# Side-chain swaps in a nanobody against a ferredoxin domain protein

The target was a (2Fe-2S) ferredoxin domain-containing protein from Oscillochloridaceae.

Target sequence: MGKRDRERGPSIEQVARNGQPCIAVCGGKHCLRAGGGMIQQAAEAAVQEAGLTQAVTVVQTRCQDFCDDGPVLTLVPGMYPYLRLCPVSTRQIVLEHVRDGRPVLEKLHRRMRKRLARKLDLD

Starting nanobody, numbered sequentially along the chain: QLQLVESGGGLVQPGGSLRLSCEASGFILDLSFMGWYRQAPGKQRELVAYITGGGSTNYADSVKGRFTISRDNAKNTVYLQMNSLRPEDTAIYYCAKAVGADMPKSELYWGKGTPVTVSS

Folding the sequences together gives this model.
């Protein structure tokens, strides 16, 4: 039981319970085939570029259940799933959302996009 | 526009308490390092406390055990609870948002400040 958890890496739920800030890149089979490795590399590069290496880590997780929308990453805390990513949009998310606190709404999962639009009261 | 607005400052007697608030608008605080700085007359602005996106906190030695920083992400607000106040805590208190990973060295977005006076 426990040895498989260590061998496969963390679930998104385990990462969320930890509470430490991270960029959780989906390592599910479909996401990796869609380019998840390039997304992880882009996130790591953007974290270094933005001077965020002491504030946030990049972690690969098990499948996050967005298989048709890969590649995927989720920002923790807050649980912000970003879908259909490329290296350019990944860098944008790190600089705009992680560093500056401004979500990149066009790549954000629809449910969270609606919630944040109301919360930010953008008129 | 991105703004940080402090409130809760005032005049208090030694040994008293105040709770400062910093409300953000135009951005989400969930992942941000947030901090409180203070500047006494004739002194340099100094870091008082900060809180990471994950909730970890750090305090200047002069305020440890007396001050508590916290955040309420639902209200997009950061707090500084100040207990056992002393005359040397008298200063203008500023809320700050870090742009980088290291609060003391990062570029900061600043609030306008809220004055705190501790005197008998």
């Amino acid at each position: 039981m426990g040895k498989r958890d260590r061998e496969r890496g963390p679930s998104i739920e385990q990462v969320a319970r930890n509470g430490q800030p991270c960029i959780a890149v989906c390592g599910g089979k479909h996401c990796l085939r869609a380019g998840g490795g390039m997304i992880q590399q882009a996130a790591e590069a953007a974290v270094q570029e933005a001077g965020l290496t002491q504030a946030v880590t990049v972690v690969q997780t098990r499948c996050q259940d967005f298989c048709d929308d890969g590649p995927v990453l989720t920002l923790v805390p807050g649980m912000y799933p970003y879908l259909r990513l490329c290296p350019v949009s990944t860098r944008q998310i790190v600089l705009e959302h992680v560093r500056d606190g401004r979500p990149v709404l066009e790549k954000l999962h629809r449910r969270m996009r609606k919630r944040l639009a109301r919360k930010l009261d953008l008129d | 526009q991105l703004q940080l607005v402090e409130s809760g400052g005032g005049l208090v007697q030694p040994g008293g308490s105040l709770r400062l608030s910093c409300e953000a608008s135009g951005f989400i605080l969930d992942l941000s390092f947030m901090g409180w700085y203070r500047q006494a007359p004739g002194k340099q602005r100094e870091l008082v406390a900060y809180i990471t996106g994950g909730g970890s906190t750090n305090y200047a030695d002069s305020v440890k055990g007396r001050f508590t920083i916290s955040r309420d992400n639902a209200k997009n607000t950061v707090y500084l609870q100040m207990n056992s106040l002393r005359p040397e805590d008298t200063a203008i208190y500023y809320c700050a948002k870090a742009v980088g990973a290291d609060m003391p060295k990062s570029e900061l977005y600043w609030g306008k400040g809220t004055p705190v006076t501790v005197s008998s």

All structures and outcomes here were computed, and none was confirmed by experiment.

## 1. Ile28 to Trp and Gly53 to Trp

Swapping binder Ile28 and Gly53 to Trp made predicted binding far weaker than for the starting design. In CDR1, Ile28 had formed a backbone-to-backbone hydrogen bond with target Gly101 and rested against target Pro103, Lys119 and Leu120. Gly53, in CDR2, had only grazed target Pro21 and Pro77. The variant could not be placed reliably, perhaps because one or both sites lacked room for an indole ring.

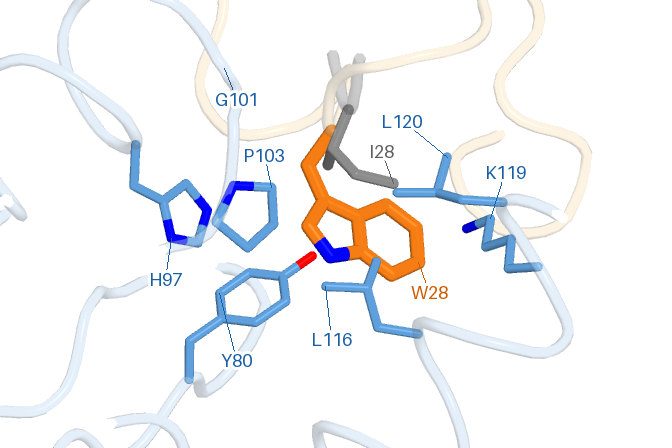
Ile28 to Trp, with the old side chain gray, the new one orange and target residues, including Pro103, Lys119 and Leu120, blue. In every panel, a dashed line is a polar contact in that particular model; a bond that most other predictions lack is treated as absent in the text.

## 2. Leu31 to Lys

Binder Leu31 to Lys, in CDR1, was computed to be strongly unfavorable. The leucine had sat against target Pro21, Leu75, Pro77 and Val98, and with lysine no dependable complex emerged. That patch is entirely nonpolar, so the likely cost was taking a charged amine out of water with nothing to pair it with.

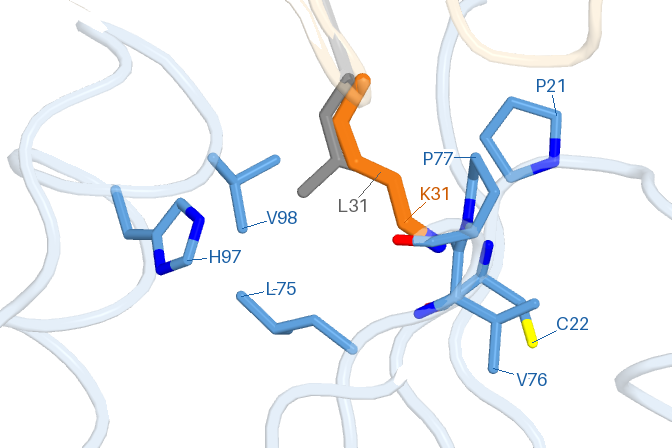
Leu31 to Lys, laid onto the earlier design's pose beside target Pro21, Leu75, Pro77 and Val98.

## 3. Asp30 to Tyr, Lys97 to Tyr and Gly100 to Gln

A binder combining Asp30 to Tyr, Lys97 to Tyr and Gly100 to Gln greatly underperformed the start in silico. Asp30, in CDR1, had hydrogen-bonded to target Tyr80. In CDR3, Lys97 had hydrogen-bonded to the backbone of target Arg99 and lain against target Asp100, while Gly100 had skimmed target Ala50, Gly51 and Leu52. Disrupted polar contacts or crowding could explain the drop, but the new geometry was too uncertain to tell.

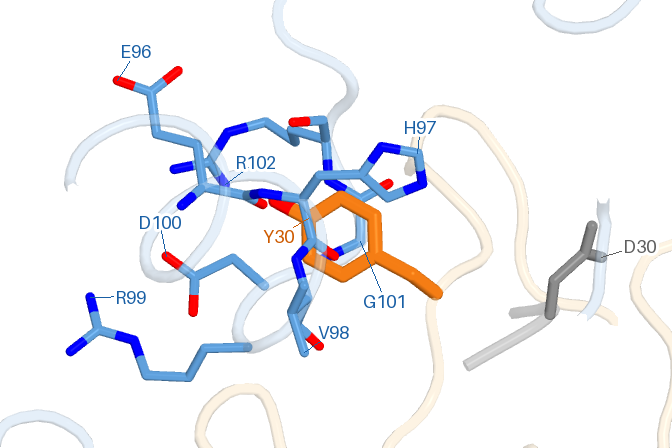
Asp30 to Tyr, overlaid on the earlier design's pose with target residues Glu96 through Arg102.

## 4. Leu31 to Ile, Gly53 to Ile and Gly100 to Ser

With binder Leu31 and Gly53 swapped to Ile and Gly100 to Ser, predicted binding was much weaker. No trustworthy arrangement was found. Isoleucine is as hydrophobic as leucine but branches closer to the backbone, which may have fitted the patch around target Leu75 poorly. Equally, either glycine may have lain too near the target to accept a side chain.

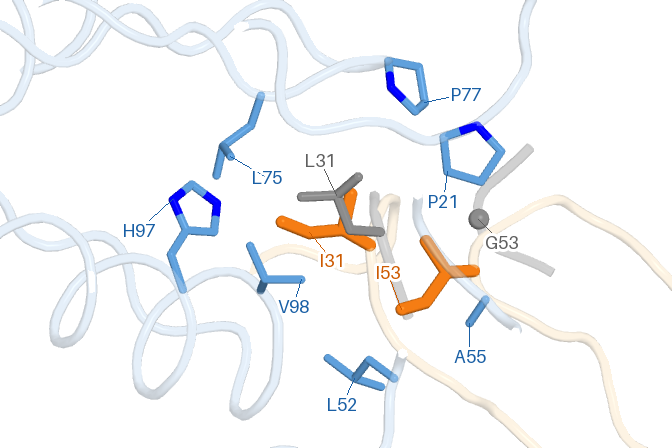
Leu31 to Ile and Gly53 to Ile, with target Pro21, Ala55, Leu75, Pro77 and Val98.

## 5. Gly53 to Lys and Gly100 to Ala

Pairing Gly53 to Lys with Gly100 to Ala in the binder was computed to be highly unfavorable. Both glycines had made only light contact, yet replacing them left the binding mode unresolved. Glycine permits close approach and unusual backbone angles, so one or both may have mattered more for loop shape than for direct contact.

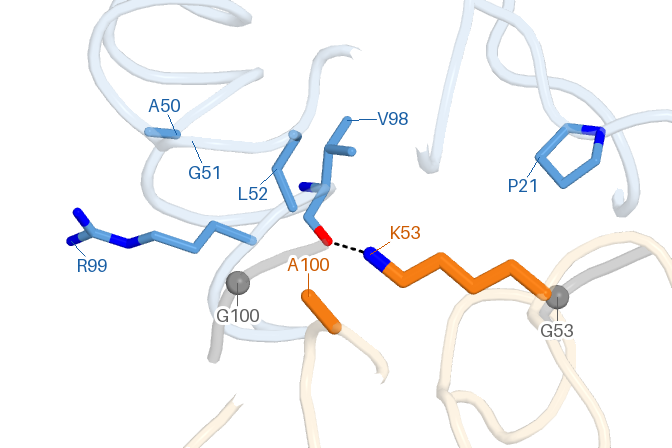
Gly53 to Lys and Gly100 to Ala, near target Pro21, Ala50, Gly51 and Leu52.

## 6. Lys97 to Asp and Gly100 to Leu

The binder carrying Lys97 to Asp and Gly100 to Leu underperformed badly in silico, leaving the start as the best design so far. Its placement was unreliable. Aspartate cannot donate lysine's hydrogen bond to the target Arg99 backbone and would bring negative charge toward target Asp100. Leucine may also have crowded the surface around target Gly51.

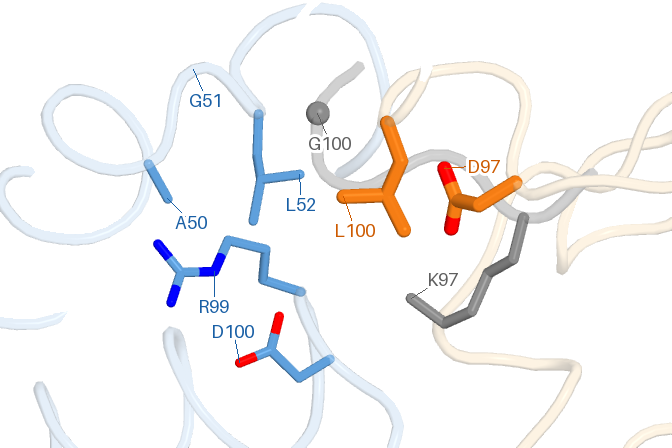
Gly100 to Leu and Lys97 to Asp, superimposed on the earlier design's pose with target Gly51, Leu52, Arg99 and Asp100.

## 7. Phe33 to Val and Ala101 to Gly

Binder Phe33 to Val with Ala101 to Gly gave stronger predicted binding, and both swaps were carried forward. In CDR1, Phe33 had leaned on target Ala55, which valine only brushed. In CDR3, glycine kept alanine's backbone hydrogen bond with target Gly51 but gave up its packing against target Leu52, Gln54 and Ala55.

Lost contacts do not explain a gain. Smaller residues may have let the loops settle more comfortably, though neither swap was tested alone.

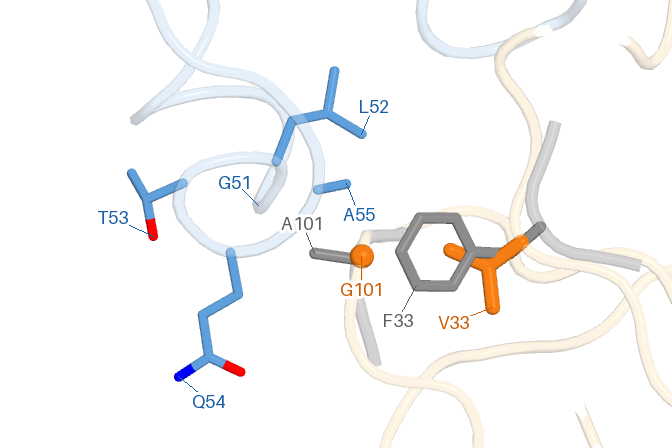
Ala101 to Gly and Phe33 to Val, beside target residues Gly51 through Ala55.

## 8. Phe27 to Leu

Swapping binder Phe27 to Leu left predicted binding about level with the best design so far, and phenylalanine stayed. Either residue at this CDR1 position lay against target Gly101, suggesting that the contact did not need an aromatic ring.

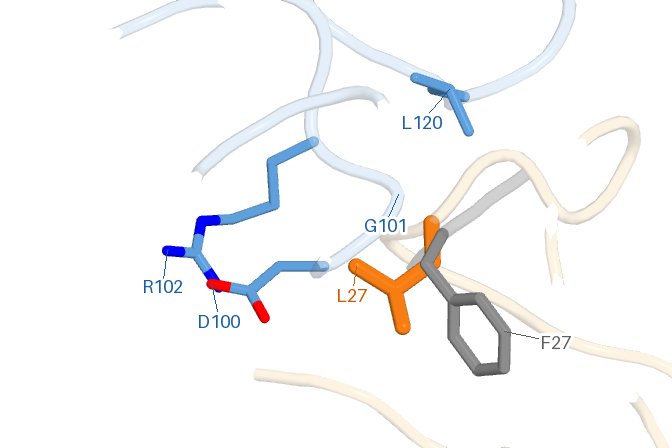
Phe27 to Leu, with target Asp100, Gly101, Arg102 and Leu120.

## 9. Ile28 to Glu

On its own, binder Ile28 to Glu was computed to be very unfavorable. The complex was no longer well defined. Glutamate could in principle keep the backbone hydrogen bond to target Gly101, which points to the side chain as the cause. A carboxylate was probably a poor partner for target Pro103, Leu120 and the hydrocarbon stretch of Lys119, despite that lysine's positive tip.

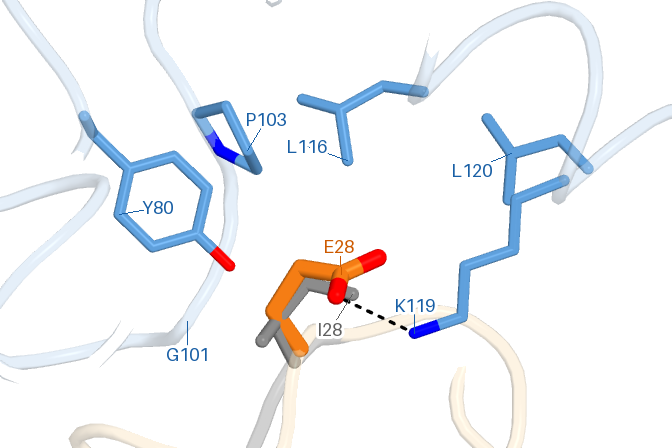
Ile28 to Glu, among target Gly101, Pro103, Lys119 and Leu120.

## 10. Lys97 to Glu, Ala98 to Ile and Gly100 to Ile

Three swaps in the binder's CDR3, Lys97 to Glu, Ala98 to Ile and Gly100 to Ile, sharply weakened predicted binding. The variant found no convincing position on the target. An acid again replaced a hydrogen-bond donor near target Asp100, and branched side chains arrived where Ala98 had just reached target Arg99 and Gly100 had skirted target Gly51. Repulsion, crowding or both may have contributed.

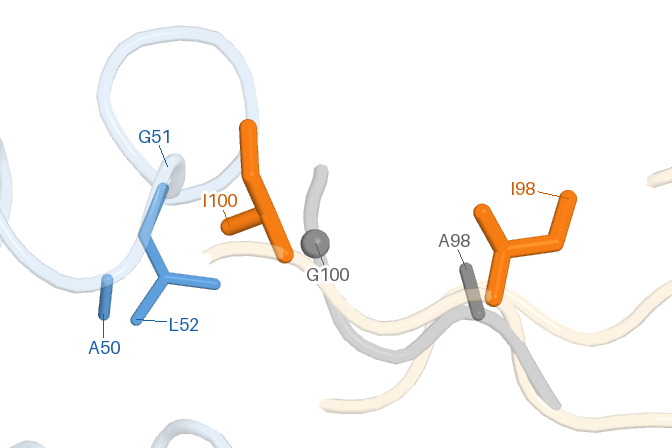
Gly100 to Ile and Ala98 to Ile, laid onto the earlier design's pose near target Ala50, Gly51 and Leu52.

## 11. Met103 to Tyr

Binder Met103 to Tyr was computed to be roughly neutral and was not kept. Neither residue held a consistent contact with the target, so this CDR3 position probably contributed little to the interface.

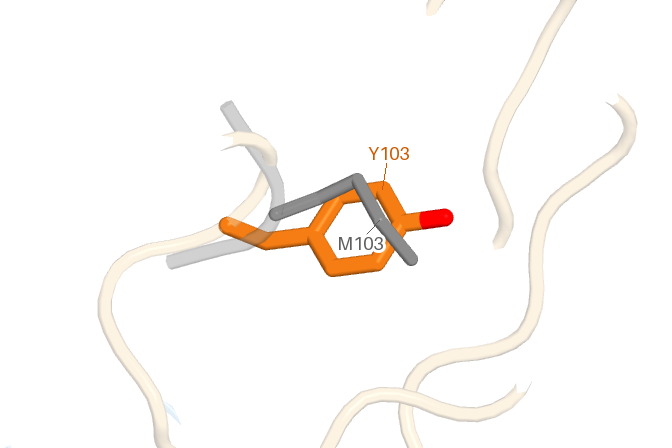
Met103 to Tyr, with no target residue close enough to be drawn.

## 12. Ile28 to Phe, Asp30 to Trp and Gly101 to Ser

Together, binder Ile28 to Phe, Asp30 to Trp and Gly101 to Ser underperformed the best design so far by a wide margin in silico. The original residues had hydrogen-bonded to target Gly101, Tyr80 and Gly51, respectively, and the new contacts could not be read reliably. Two added rings may have overfilled the CDR1 side of the interface, or serine may have disturbed CDR3.

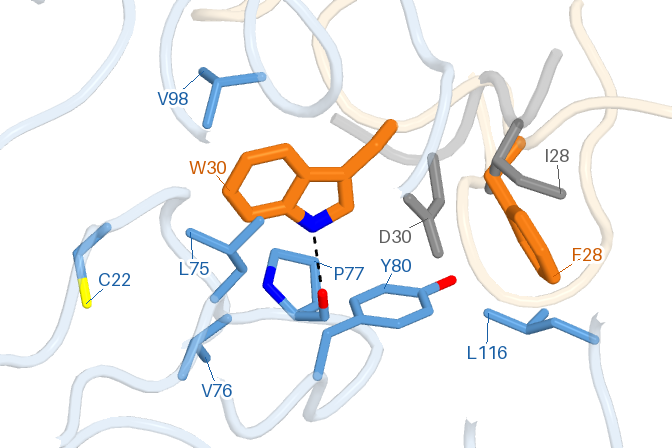
Ile28 to Phe and Asp30 to Trp, with target Leu75, Pro77, Tyr80, Val98 and Leu116.

## 13. Ile28 to Phe, Gly101 to Phe and Asp102 to Asn

Predicted binding for the binder with Ile28 to Phe, Gly101 to Phe and Asp102 to Asn was far weaker. Its orientation on the target was uncertain. Asp102, in CDR3, had made only glancing contact with target Gln54, so the phenylalanines seem the likelier cause. Each added bulk where the binder's backbone had come close enough to hydrogen-bond with the target's.

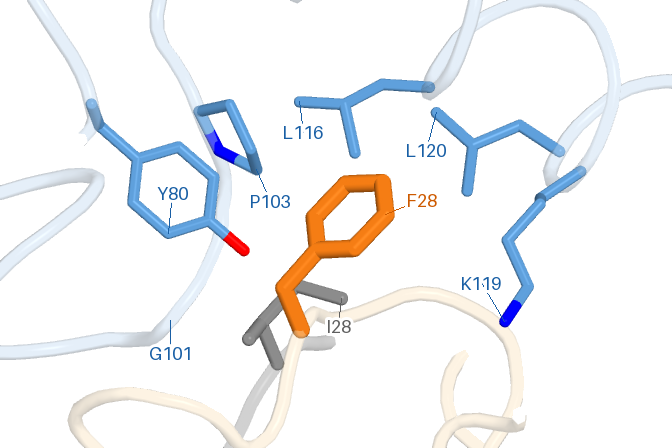
Ile28 to Phe, near target Tyr80, Pro103, Lys119 and Leu120.

## 14. Asp102 to Ser

Changing binder Asp102 to Ser made essentially no difference in silico, and aspartate was retained. The faint contact with target Gln54 disappeared, which suggests that it had been worth little.

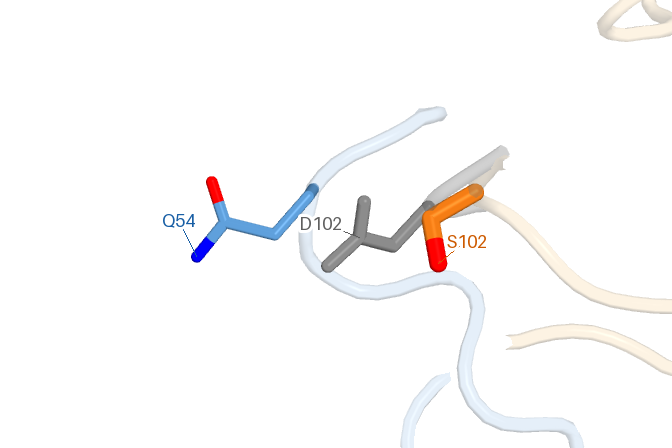
Asp102 to Ser, beside target Gln54.

## 15. Leu31 to Phe, Val99 to Arg and Lys105 to Arg

The binder with Leu31 to Phe, Val99 to Arg and Lys105 to Arg outperformed the best design so far in silico, and all three swaps were carried forward. Phe31 kept leucine's contacts with target Leu75, Pro77 and Val98 and also reached target Pro21, Val76, Tyr80 and His97.

In CDR3, binder Arg99 lay against target Arg99, as valine had, and added a salt bridge to target Asp100 that may have offset the closeness of two positive charges. Binder position 105 had no lasting target contact before or after. This variant alone could not show which swap helped.

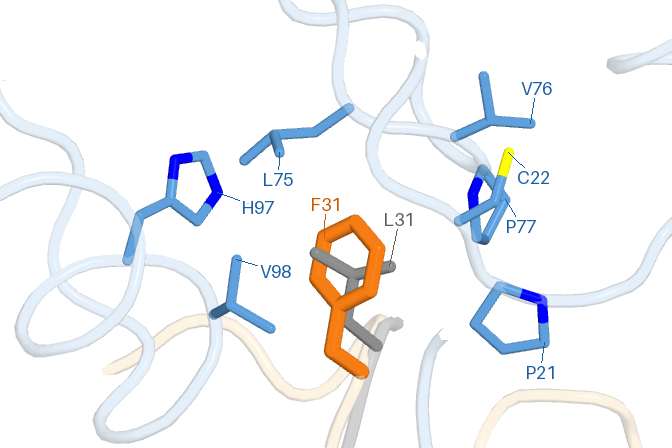
Leu31 to Phe, with target Pro21, Leu75, Val76, Pro77, His97 and Val98.

## 16. Phe31 to Leu

Returning binder Phe31 to Leu was computed to be favorable, and the swap was kept. Leucine touched target Pro21, Leu75 and Pro77, giving up the ring's contacts with target Val76, Tyr80, His97 and Val98, while binder Ile28 regained contact with target Lys119. The smaller side chain may have let CDR1 seat better, even though it touched less of the target.

The preceding gain therefore probably came from the arginine swaps. Binder Arg99, with its salt bridge, is the more plausible source, although it was never separated from Arg105.

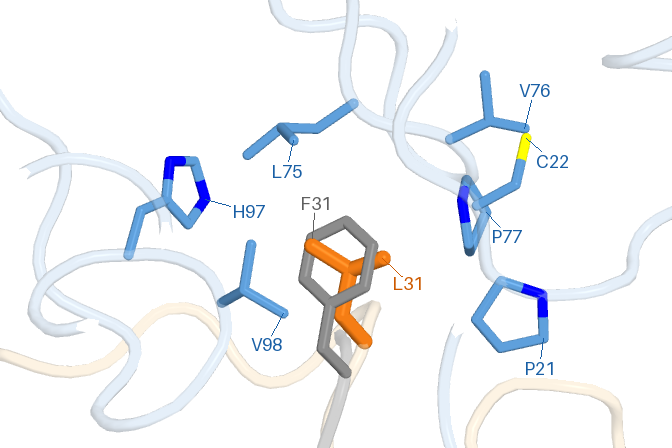
Phe31 to Leu, facing target Pro21, Leu75, Pro77 and Val98.

## The final design and what the predictions favor

Variant 16 was the best overall, differing from the start by Phe33 to Val, Val99 to Arg, Ala101 to Gly and Lys105 to Arg. Its predicted binding was far stronger than the start's, and its interface was modelled with moderate confidence.

Final sequence: QLQLVESGGGLVQPGGSLRLSCEASGFILDLSVMGWYRQAPGKQRELVAYITGGGSTNYADSVKGRFTISRDNAKNTVYLQMNSLRPEDTAIYYCAKARGGDMPRSELYWGKGTPVTVSS

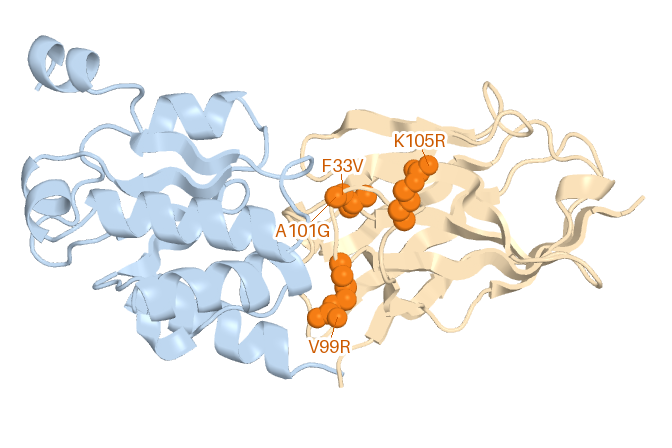
The whole final complex, with the target pale blue, the binder pale orange and the side chains that differ from the start as orange spheres.

In CDR1, the predictions favor medium-sized aliphatic side chains. Binder Ile28 suits target Pro103, Lys119 and Leu120 while its backbone bonds to target Gly101, and binder Leu31 suits target Pro21, Leu75 and Pro77. Between them, binder Asp30 supplies a hydrogen bond to target Tyr80.

In CDR3, they favor positive side chains near target Asp100, with binder Lys97 bonding to the target Arg99 backbone and binder Arg99 forming the salt bridge. They also favor a small residue at binder position 101, whose backbone pairs with target Gly51. The swaps tried singly at binder positions 27, 102 and 103 mattered little.

The clearest thing to avoid is charge at the binder's hydrophobic contacts, since Glu28 and Lys31 each sharply weakened predicted binding. Phenylalanine at binder position 31 was tolerated but trailed leucine. The predictions also disfavored aromatics at binder positions 28 and 30, replacement of binder Lys97, and side chains at binder Gly53 or Gly100, though those warnings are less certain because the swaps were only tried in combination.